# Designing a nanobody against a Rheinheimera DUF6702 family protein

Target, a DUF6702 family protein from Rheinheimera: MRWIFAFVFSLLPLASQAHQLNAAVTTVLFNPRSGQLEIMHKFFVHDAEHALRHLRKEAGAAHQHGAVDLLQNEHNRMQFADYVTTEFELQWLFAEGTKPVSLTLLGAEVDGNNLWVYQEASPDTSAIGLKIRQNSLHQFWAKQVNLVNVEKDGKVRSLEFRKGQSWQQLLF

Starting nanobody, numbered sequentially along its chain: QVQLVESGGGLVQPGGRLRLSCAASGFTSDILEMQWYRQSPGTERELVAAIRRIPGRTDYGDSVKGRFTISRDNAKTTVYLEMNSLKPEDTATYYCSARDHIGYYWGRGTQVTVSS

Structure prediction before any mutation:
Amino acid sequence: MRWIFAFVFSLLPLASQAHQLNAAVTTVLFNPRSGQLEIMHKFFVHDAEHALRHLRKEAGAAHQHGAVDLLQNEHNRMQFADYVTTEFELQWLFAEGTKPVSLTLLGAEVDGNNLWVYQEASPDTSAIGLKIRQNSLHQFWAKQVNLVNVEKDGKVRSLEFRKGQSWQQLLF
Amino acid sequence: QVQLVESGGGLVQPGGRLRLSCAASGFTSDILEMQWYRQSPGTERELVAAIRRIPGRTDYGDSVKGRFTISRDNAKTTVYLEMNSLKPEDTATYYCSARDHIGYYWGRGTQVTVSS
């Protein structure tokens, strides 16, 4: 059976056609074959390199102005990935409360013009939804739009995170 | 047009080896996973191996673990299946499959026959 996504957001990886230079897409995939919750963040390499320069400057401008090349430098990729883990969080939503999703950072890679950051978790089958926070890059760009697509049971549910928006939730 | 094209099938004796390839083209959305399935006449299609976009994540059917290895090229557009220690029960049509954000896609299949 083919799934028909509500697919305008899946075509947003066509950022070469988008007028927004400051966008990112996070996929939260409930993979029925693997039984895992797979998280895949896709950033423009250029945006990630600029963000890394800012992060280094904020952390100690007097002594940290090294190259931020992501393609050839695993340390740079992992530094950006670590930053993403501070800005992206999930919580399982239950009828009477929430529980943090235990996300494992698996790594980051450059593929074409995108930097991919990967995380994974075990799904909680008793949860009725998710609470989501994706604030990556908002401290640097006021117009950054972070799209989060939750893909479960052949359906896609989407949330947009703009600067000033913190936690949002969705029900399954 | 999305295409998955398998190659490398053929006739081989028990204990032999083969390497299948599957070339993906025409995708306009990210490929999130590629798989090999197989089917013998009168049976349901079964998973042989899968490789997920997340690095280092592969899965195998119980009957092929330790004998078959899935891998892919750096561009993530070609997937391979190395088949070692082939048995007559591995005889099947082998299908390449891929998932993107839109759905699942299938190749036409390549025949593998393991016989004396």
């Amino acid at each position: 059976m083919r799934w028909i996504f509500a697919f305008v957001f899946s075509l947003l990886p066509l950022a070469s056609q988008a007028h927004q230079l400051n966008a990112a897409v996070t996929t939260v995939l409930f993979n029925p074959r693997s039984g895992q919750l797979e998280i895949m963040h896709k950033f423009f390499v250029h945006d990630a390199e600029h963000a890394l320069r800012h992060l280094r400057k904020e952390a100690g401008a007097a002594h940290q102005h090294g190259a931020v090349d992501l393609l050839q430098n695993e340390h740079n990729r992992m530094q950006f990935a670590d930053y993403v883990t501070t800005e992206f969080e999930l919580q399982w939503l239950f009828a009477e409360g929430t529980k943090p999703v235990s996300l494992t950072l698996l790594g980051a890679e450059v593929d074409g013009n995108n930097l991919w950051v990967y995380q994974e978790a075990s799904p909680d089958t008793s949860a009725i939804g998710l609470k989501i926070r994706q604030n990556s890059l908002h401290q640097f760009w006021a117009k950054q739009v972070n799209l989060v697509n939750v893909e479960k049971d052949g359906k896609v549910r989407s949330l947009e995170f703009r600067k000033g928006q913190s936690w949002q939730q969705l029900l399954f | 047009q999305v295409q998955l094209v398998e190659s490398g099938g053929g006739l081989v004796q028990p204990g032999g080896r083969l390497r299948l390839s599957c070339a993906a083209s025409g995708f306009t959305s990210d490929i999130l996973e590629m798989q090999w399935y197989r089917q013998s006449p009168g049976t349901e299609r079964e998973l042989v191996a899968a490789i997920r976009r997340i690095p280092g994540r592969t899965d195998y059917g119980d009957s092929v673990k330790g004998r078959f290895t899935i891998s892919r090229d750096n561009a993530k557009t070609t997937v391979y299946l190395e088949m070692n220690s082939l048995k007559p029960e591995d005889t099947a049509t082998y299908y390449c499959s891929a998932r993107d954000h839109i759905g699942y896609y299938w190749g036409r299949g390549t025949q593998v026959t393991v016989s004396s």

All structures and binding effects described here are computed predictions, not experimental measurements.

## Trial 1: Leu32 to Tyr

Mutating the binder's Leu32 to Tyr, in CDR1, is likely detrimental to binding relative to the starting design. Leucine packs against the target's Met40. Tyrosine keeps that contact and also packs on and hydrogen-bonds to the target's Thr27. However, the binder's His101 loses its contact with Thr27 and its hydrogen bond to the target's Glu151, suggesting that the larger ring competes with its neighbor. The starting design remains the current lead.

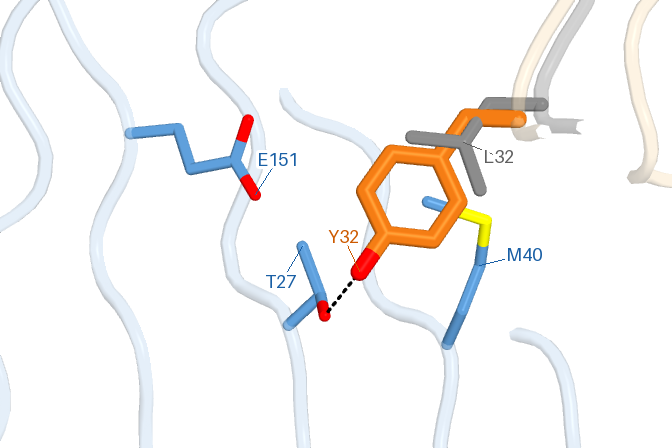
Leu32 to Tyr, with the old side chain in gray, the new one in orange, and target residues Thr27, Met40 and Glu151 in blue. Dashes in these pictures mark polar contacts in a single prediction; some don't hold up in repeat predictions, and the text doesn't count them.

## Trial 2: Arg99 to Phe

Changing Arg99 to Phe, in CDR3, raises the predicted affinity. Arginine lies against the target's Leu29 without forming a salt bridge, whereas phenylalanine contacts both Leu29 and the target's Pro32. This nonpolar patch probably suits a hydrophobic side chain better than a charged one. The variant becomes the current lead.

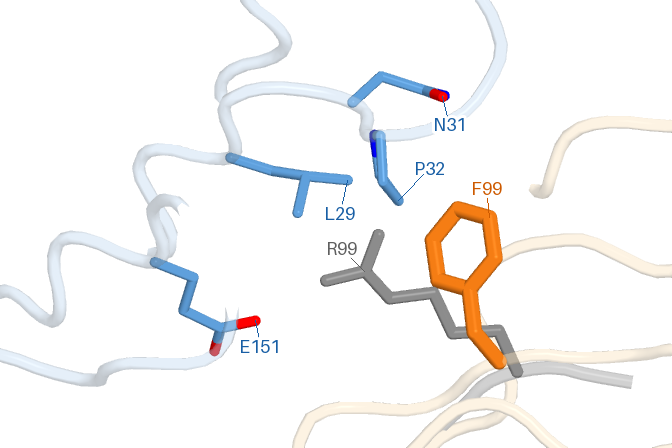
Arg99 to Phe near target residues Leu29 and Pro32.

## Trial 3: Leu32 to Tyr

With Leu32 to Tyr in the Phe99 background, modelled affinity falls far below that of the current lead. Tyrosine adds packing and hydrogen bonds with the target's Thr27 and Glu151 to leucine's contact with Met40, but the binder's His101 again loses touch with Thr27. Competition may contribute, though the contacts do not explain so large a drop. Leu32 stays.

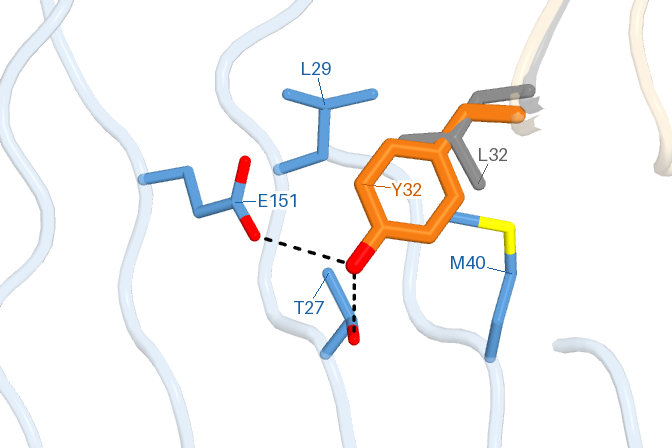
Leu32 to Tyr near target residues Thr27, Leu29, Met40 and Glu151.

## Trial 4: Asp30 to Ser

After mutation of Asp30 to Ser, in CDR1, the binder likely binds much more loosely. Aspartate forms a salt bridge with the target's Lys42 and rests against Trp116. Serine keeps neither contact, and the nanobody adopts a different pose, with a backbone hydrogen bond between Ser30 and the target's Asp111. The charge pair appears to help anchor the original orientation. Asp30 is retained.

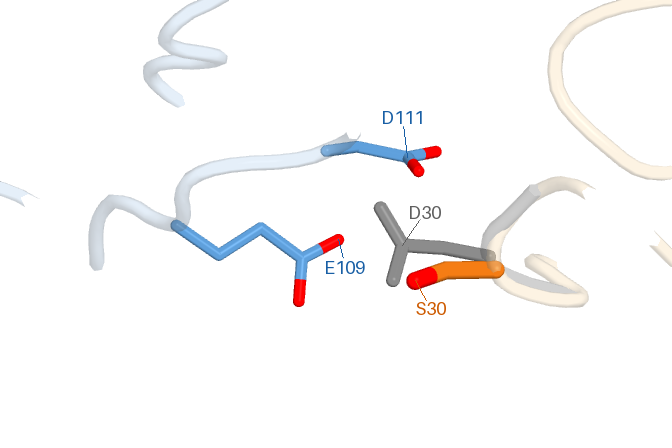
Asp30 to Ser near target residues Glu109 and Asp111, with the old binder superimposed on the new pose.

## Trial 5: Arg53 to Ile

Arg53 to Ile, in CDR2, is predicted to leave binding about the same. Arginine forms a salt bridge with the target's Asp111 and lies against Trp116 and Tyr118. Isoleucine gives up the salt bridge and packs on the target's Met40 and Trp116. Nonpolar packing plausibly offsets the lost charge pair on this mixed surface. The current lead keeps Arg53.

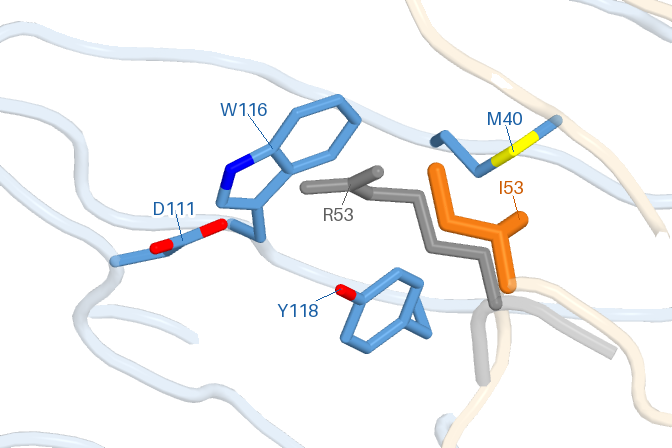
Arg53 to Ile near target residues Met40, Asp111, Trp116 and Tyr118.

## Trial 6: Ile54 to Leu

Ile54 to Leu, also in CDR2, is likely beneficial for binding. Isoleucine contacts the target's Glu38, Leu106 and Tyr118, and leucine extends this to Met40 and Glu120. Nearby, the binder's Arg53 gains a hydrogen bond to Tyr118, and its Arg57 packs against Glu120. The two isomers differ in where they branch, so the gain probably reflects a better fit to these target strands. This variant becomes the current lead.

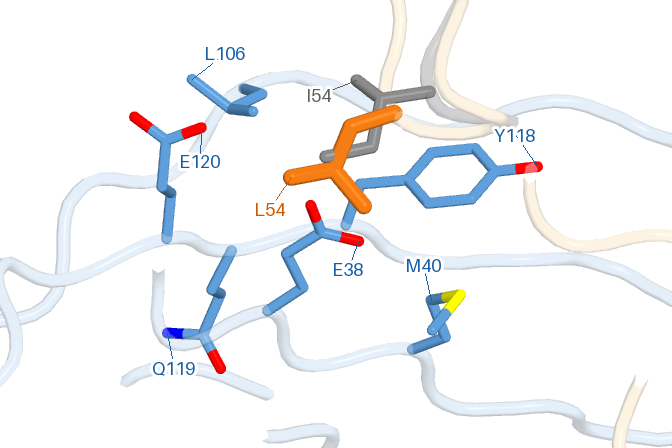
Ile54 to Leu among target residues Glu38, Met40, Leu106, Tyr118 and Glu120.

## Trial 7: Ile102 to Pro

Changing Ile102 to Pro, in CDR3, sharply lowers the predicted affinity. Isoleucine has no persistent contact with the target, while proline touches the target's Val156. Contacts shift elsewhere too: CDR1 gains some packing, but the binder's Ala50 leaves the target's Arg33 and its Arg53 loses the hydrogen bond to Tyr118. Proline restricts the backbone and may reshape the loop enough to unsettle the whole interface. Ile102 stays.

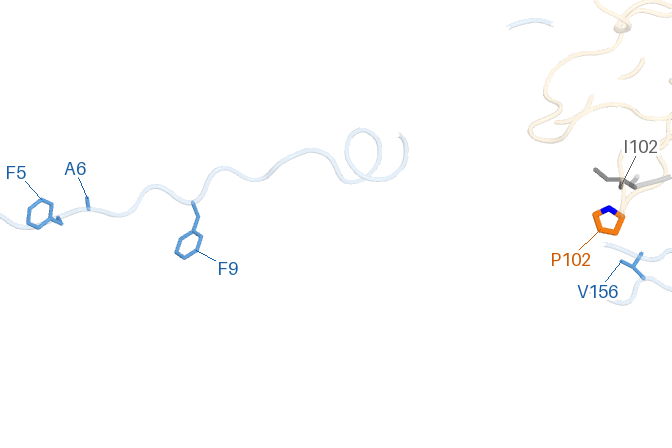
Ile102 to Pro with target residues Phe5, Ala6, Phe9 and Val156.

## Trial 8: Asp30 to Arg

With Asp30 to Arg, computed affinity is far lower than that of the current lead. The salt bridge to the target's Lys42 and the packing on Trp116 disappear, and arginine finds no lasting partner. Its positive charge may be repelled by Lys42, but the serine result suggests that losing the carboxylate is costly in itself. Asp30 is kept.

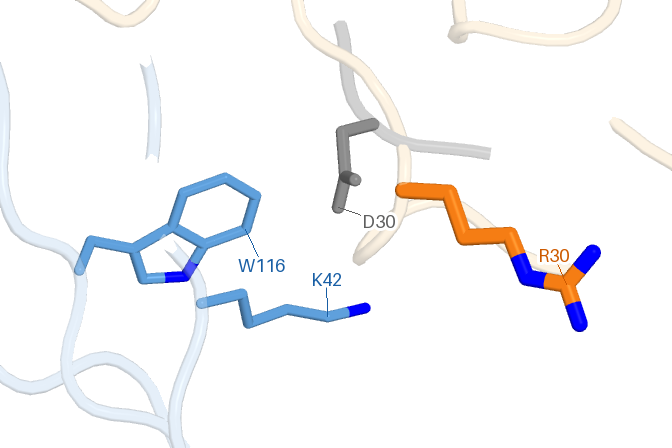
Asp30 to Arg near target residues Lys42 and Trp116.

## Trial 9: Leu32 to Tyr and His101 to Arg

After Leu32 to Tyr in CDR1 and His101 to Arg in CDR3, the binder likely binds about as before. Tyrosine spreads from the target's Met40 to Thr27 and Leu29, and hydrogen-bonds to Glu151. Histidine packs on Thr27 and Glu151 and hydrogen-bonds to the latter; arginine instead hydrogen-bonds to Thr27, forms a salt bridge with Glu151 and reaches the target's Val156. The flexible arginine may accommodate the ring, but the pair offers no net gain and is not carried forward.

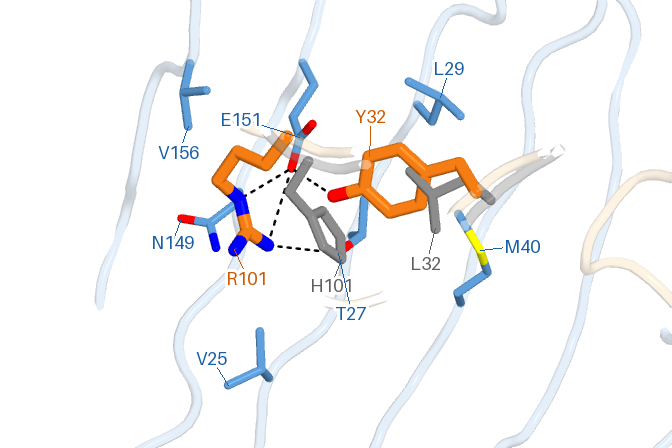
Leu32 to Tyr and His101 to Arg near target residues Thr27, Leu29, Met40, Glu151 and Val156.

## Trial 10: Pro55 to Phe

Pro55 to Phe, in CDR2, is predicted to weaken binding. Proline sits against the target's Leu106 and Tyr118, and phenylalanine additionally reaches Gly107 and Glu109. Yet the binder's Arg52 loses its salt bridge to the target's Glu120, and its Ala50 loses contact with Arg33. Exchanging a compact, rigid residue for a bulky one may shift the loop. Pro55 is retained.

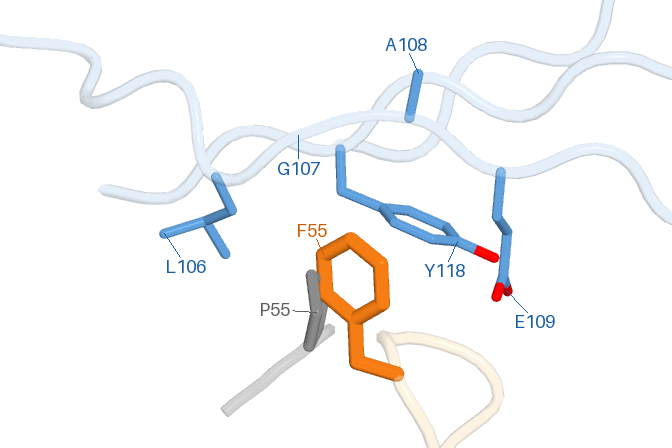
Pro55 to Phe near target residues Leu106, Gly107, Glu109 and Tyr118.

## Trial 11: Leu32 to Tyr

Leu32 to Tyr alone is likely detrimental to binding relative to the current lead. Tyrosine makes the same contacts as in trial 9, reaching beyond the target's Met40 to Thr27, Leu29 and Glu151, while the binder's His101 once more loses Thr27. The two variants differ only at binder position 101, so arginine there appears to offset the cost of tyrosine. Leu32 stays.

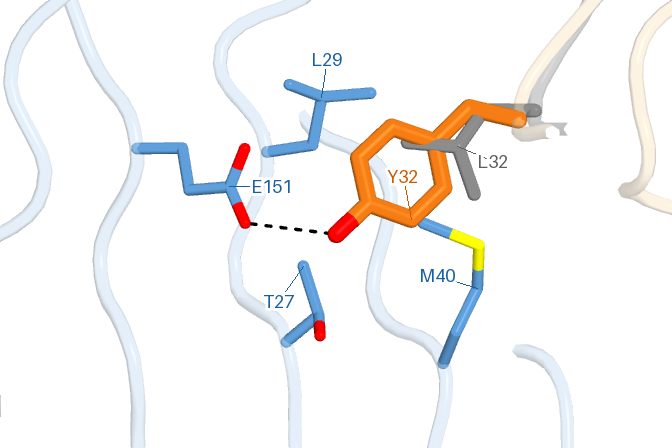
Leu32 to Tyr beside target residues Thr27, Leu29, Met40 and Glu151.

## Trial 12: Arg52 to Lys and Asp59 to Gln

Together, Arg52 to Lys and Asp59 to Gln, both in CDR2, greatly lower the predicted affinity. Arginine forms salt bridges with the target's Glu38 and Glu120; lysine keeps only the first and hydrogen-bonds to Ser34. Glutamine replaces aspartate's salt bridge to the target's Arg33 with a hydrogen bond to that residue's backbone. Weaker charge pairing is a plausible cause, although the two effects cannot be separated. Neither mutation is kept.

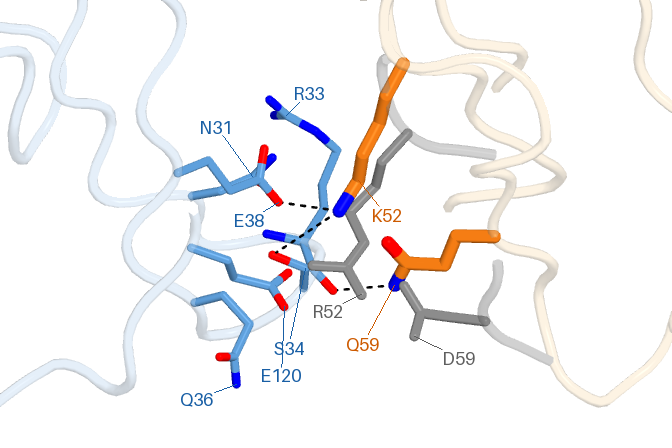
Arg52 to Lys and Asp59 to Gln near target residues Arg33, Ser34, Glu38 and Glu120.

## Trial 13: Ala50 to Glu

With Ala50 to Glu, in CDR2, modelled affinity drops far below that of the current lead. Alanine packs against the target's Arg33, whereas glutamate only grazes it despite the opposite charge. The binder's Asp59 also loses packing on Arg33, while its Tyr104 gains contact and a hydrogen bond there. A larger acid probably fits poorly where the binder's Glu33 and Asp59 already supply negative charge. Ala50 is retained.

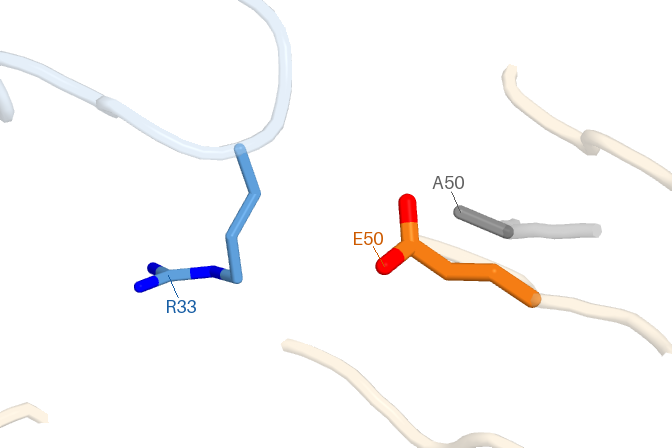
Ala50 to Glu beside target residue Arg33.

## Trial 14: Phe99 to Leu

After Phe99 to Leu, the binder likely binds much as before. Phenylalanine contacts the target's Leu29 and Pro32, while leucine only brushes Leu29. The ring's extra packing thus seems dispensable, and the gain in trial 2 may owe more to replacing arginine with a nonpolar residue. The current lead keeps Phe99.

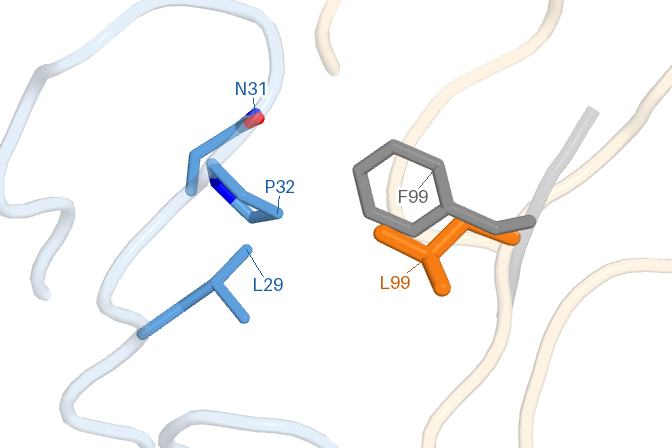
Phe99 to Leu near target residues Leu29 and Pro32.

## Trial 15: Arg52 to Pro and Tyr104 to Trp

Arg52 to Pro in CDR2, combined with Tyr104 to Trp in CDR3, is predicted to strengthen binding. Proline makes little contact, giving up the salt bridges to the target's Glu38 and Glu120 but also removing a positive charge near the target's Arg33. Tryptophan packs against the target's Pro32 and Arg33, which tyrosine scarcely reaches. Less repulsion, a stiffer CDR2 or the broader ring could each help, and neither mutation is tested alone. Both enter the current lead.

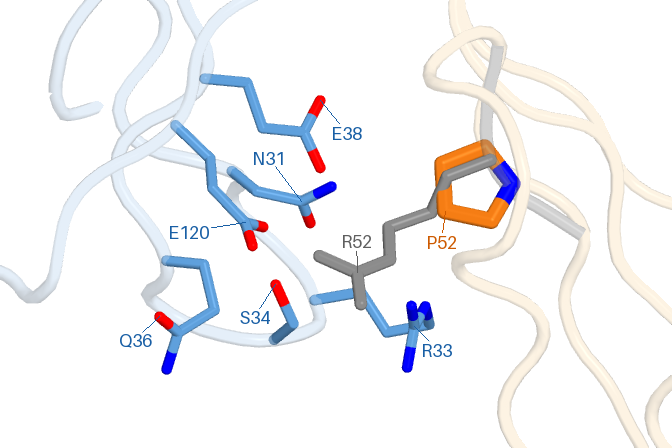
Arg52 to Pro near target residues Arg33, Glu38 and Glu120.

## Trial 16: His101 to Lys

His101 to Lys, in CDR3, is likely highly detrimental to binding. Histidine packs on the target's Thr27 and Glu151 and hydrogen-bonds to Glu151. The lysine variant cannot be placed reliably on the target, so no contacts explain the loss. Since arginine is tolerated here alongside the binder's Tyr32, positive charge alone is an unlikely cause. His101 stays.

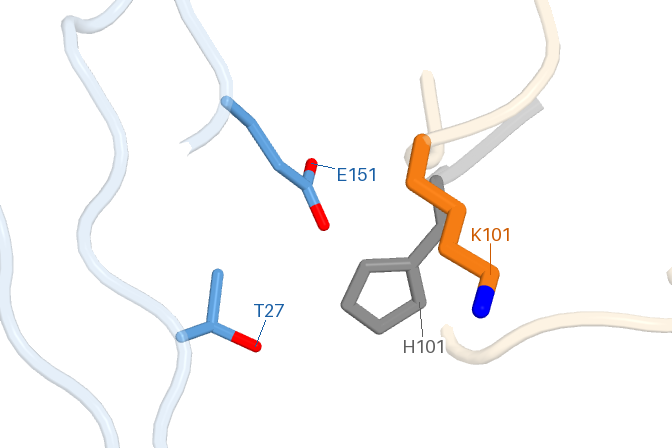
His101 to Lys near target residues Thr27 and Glu151, with the variant superimposed on the earlier design's pose.

## The final design

The best design comes from trial 15 and carries Arg52 to Pro, Ile54 to Leu, Arg99 to Phe and Tyr104 to Trp. It is predicted to bind far better than the starting nanobody, with a confidently modelled interface.

Final sequence: QVQLVESGGGLVQPGGRLRLSCAASGFTSDILEMQWYRQSPGTERELVAAIPRLPGRTDYGDSVKGRFTISRDNAKTTVYLEMNSLKPEDTATYYCSAFDHIGWYWGRGTQVTVSS

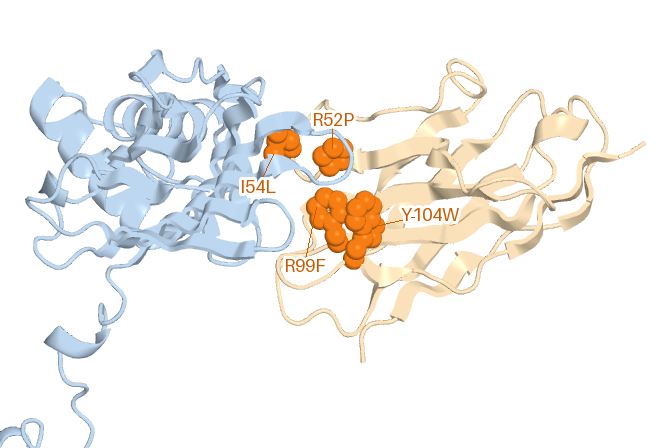
The final complex, with the target in pale blue, the binder in pale orange and the mutated side chains as orange spheres.

## What this target wants from a binder

On the target's strands, the predictions favor an acid at binder position 30, facing Lys42, and a leucine at 54, fitted among Glu38, Met40, Leu106 and Tyr118. Binder Pro55 and Leu32 supply compact packing, while His101 engages the target's Thr27 and Glu151. Binder position 53 accepts arginine or isoleucine. The binder's Arg57 and framework Lys76 pair with the target's Glu120 and Glu109, though neither is varied here.

At the target's Pro32 and Arg33 loop, the predictions favor a hydrophobic residue at binder position 99, a small one at 50, and Pro52 together with Trp104. The binder's Glu33 and Asp59 form salt bridges with Arg33, and its framework Leu47 adds packing.

The predictions disfavor removing the binder's acid at 30, placing tyrosine at 32 while His101 remains, and combining Lys52 with Gln59. They also argue against glutamate at 50, phenylalanine at 55, lysine at 101 and proline at 102. Several of these mutations add contacts of their own while disturbing others, so each side chain is best judged by its effect on the whole interface.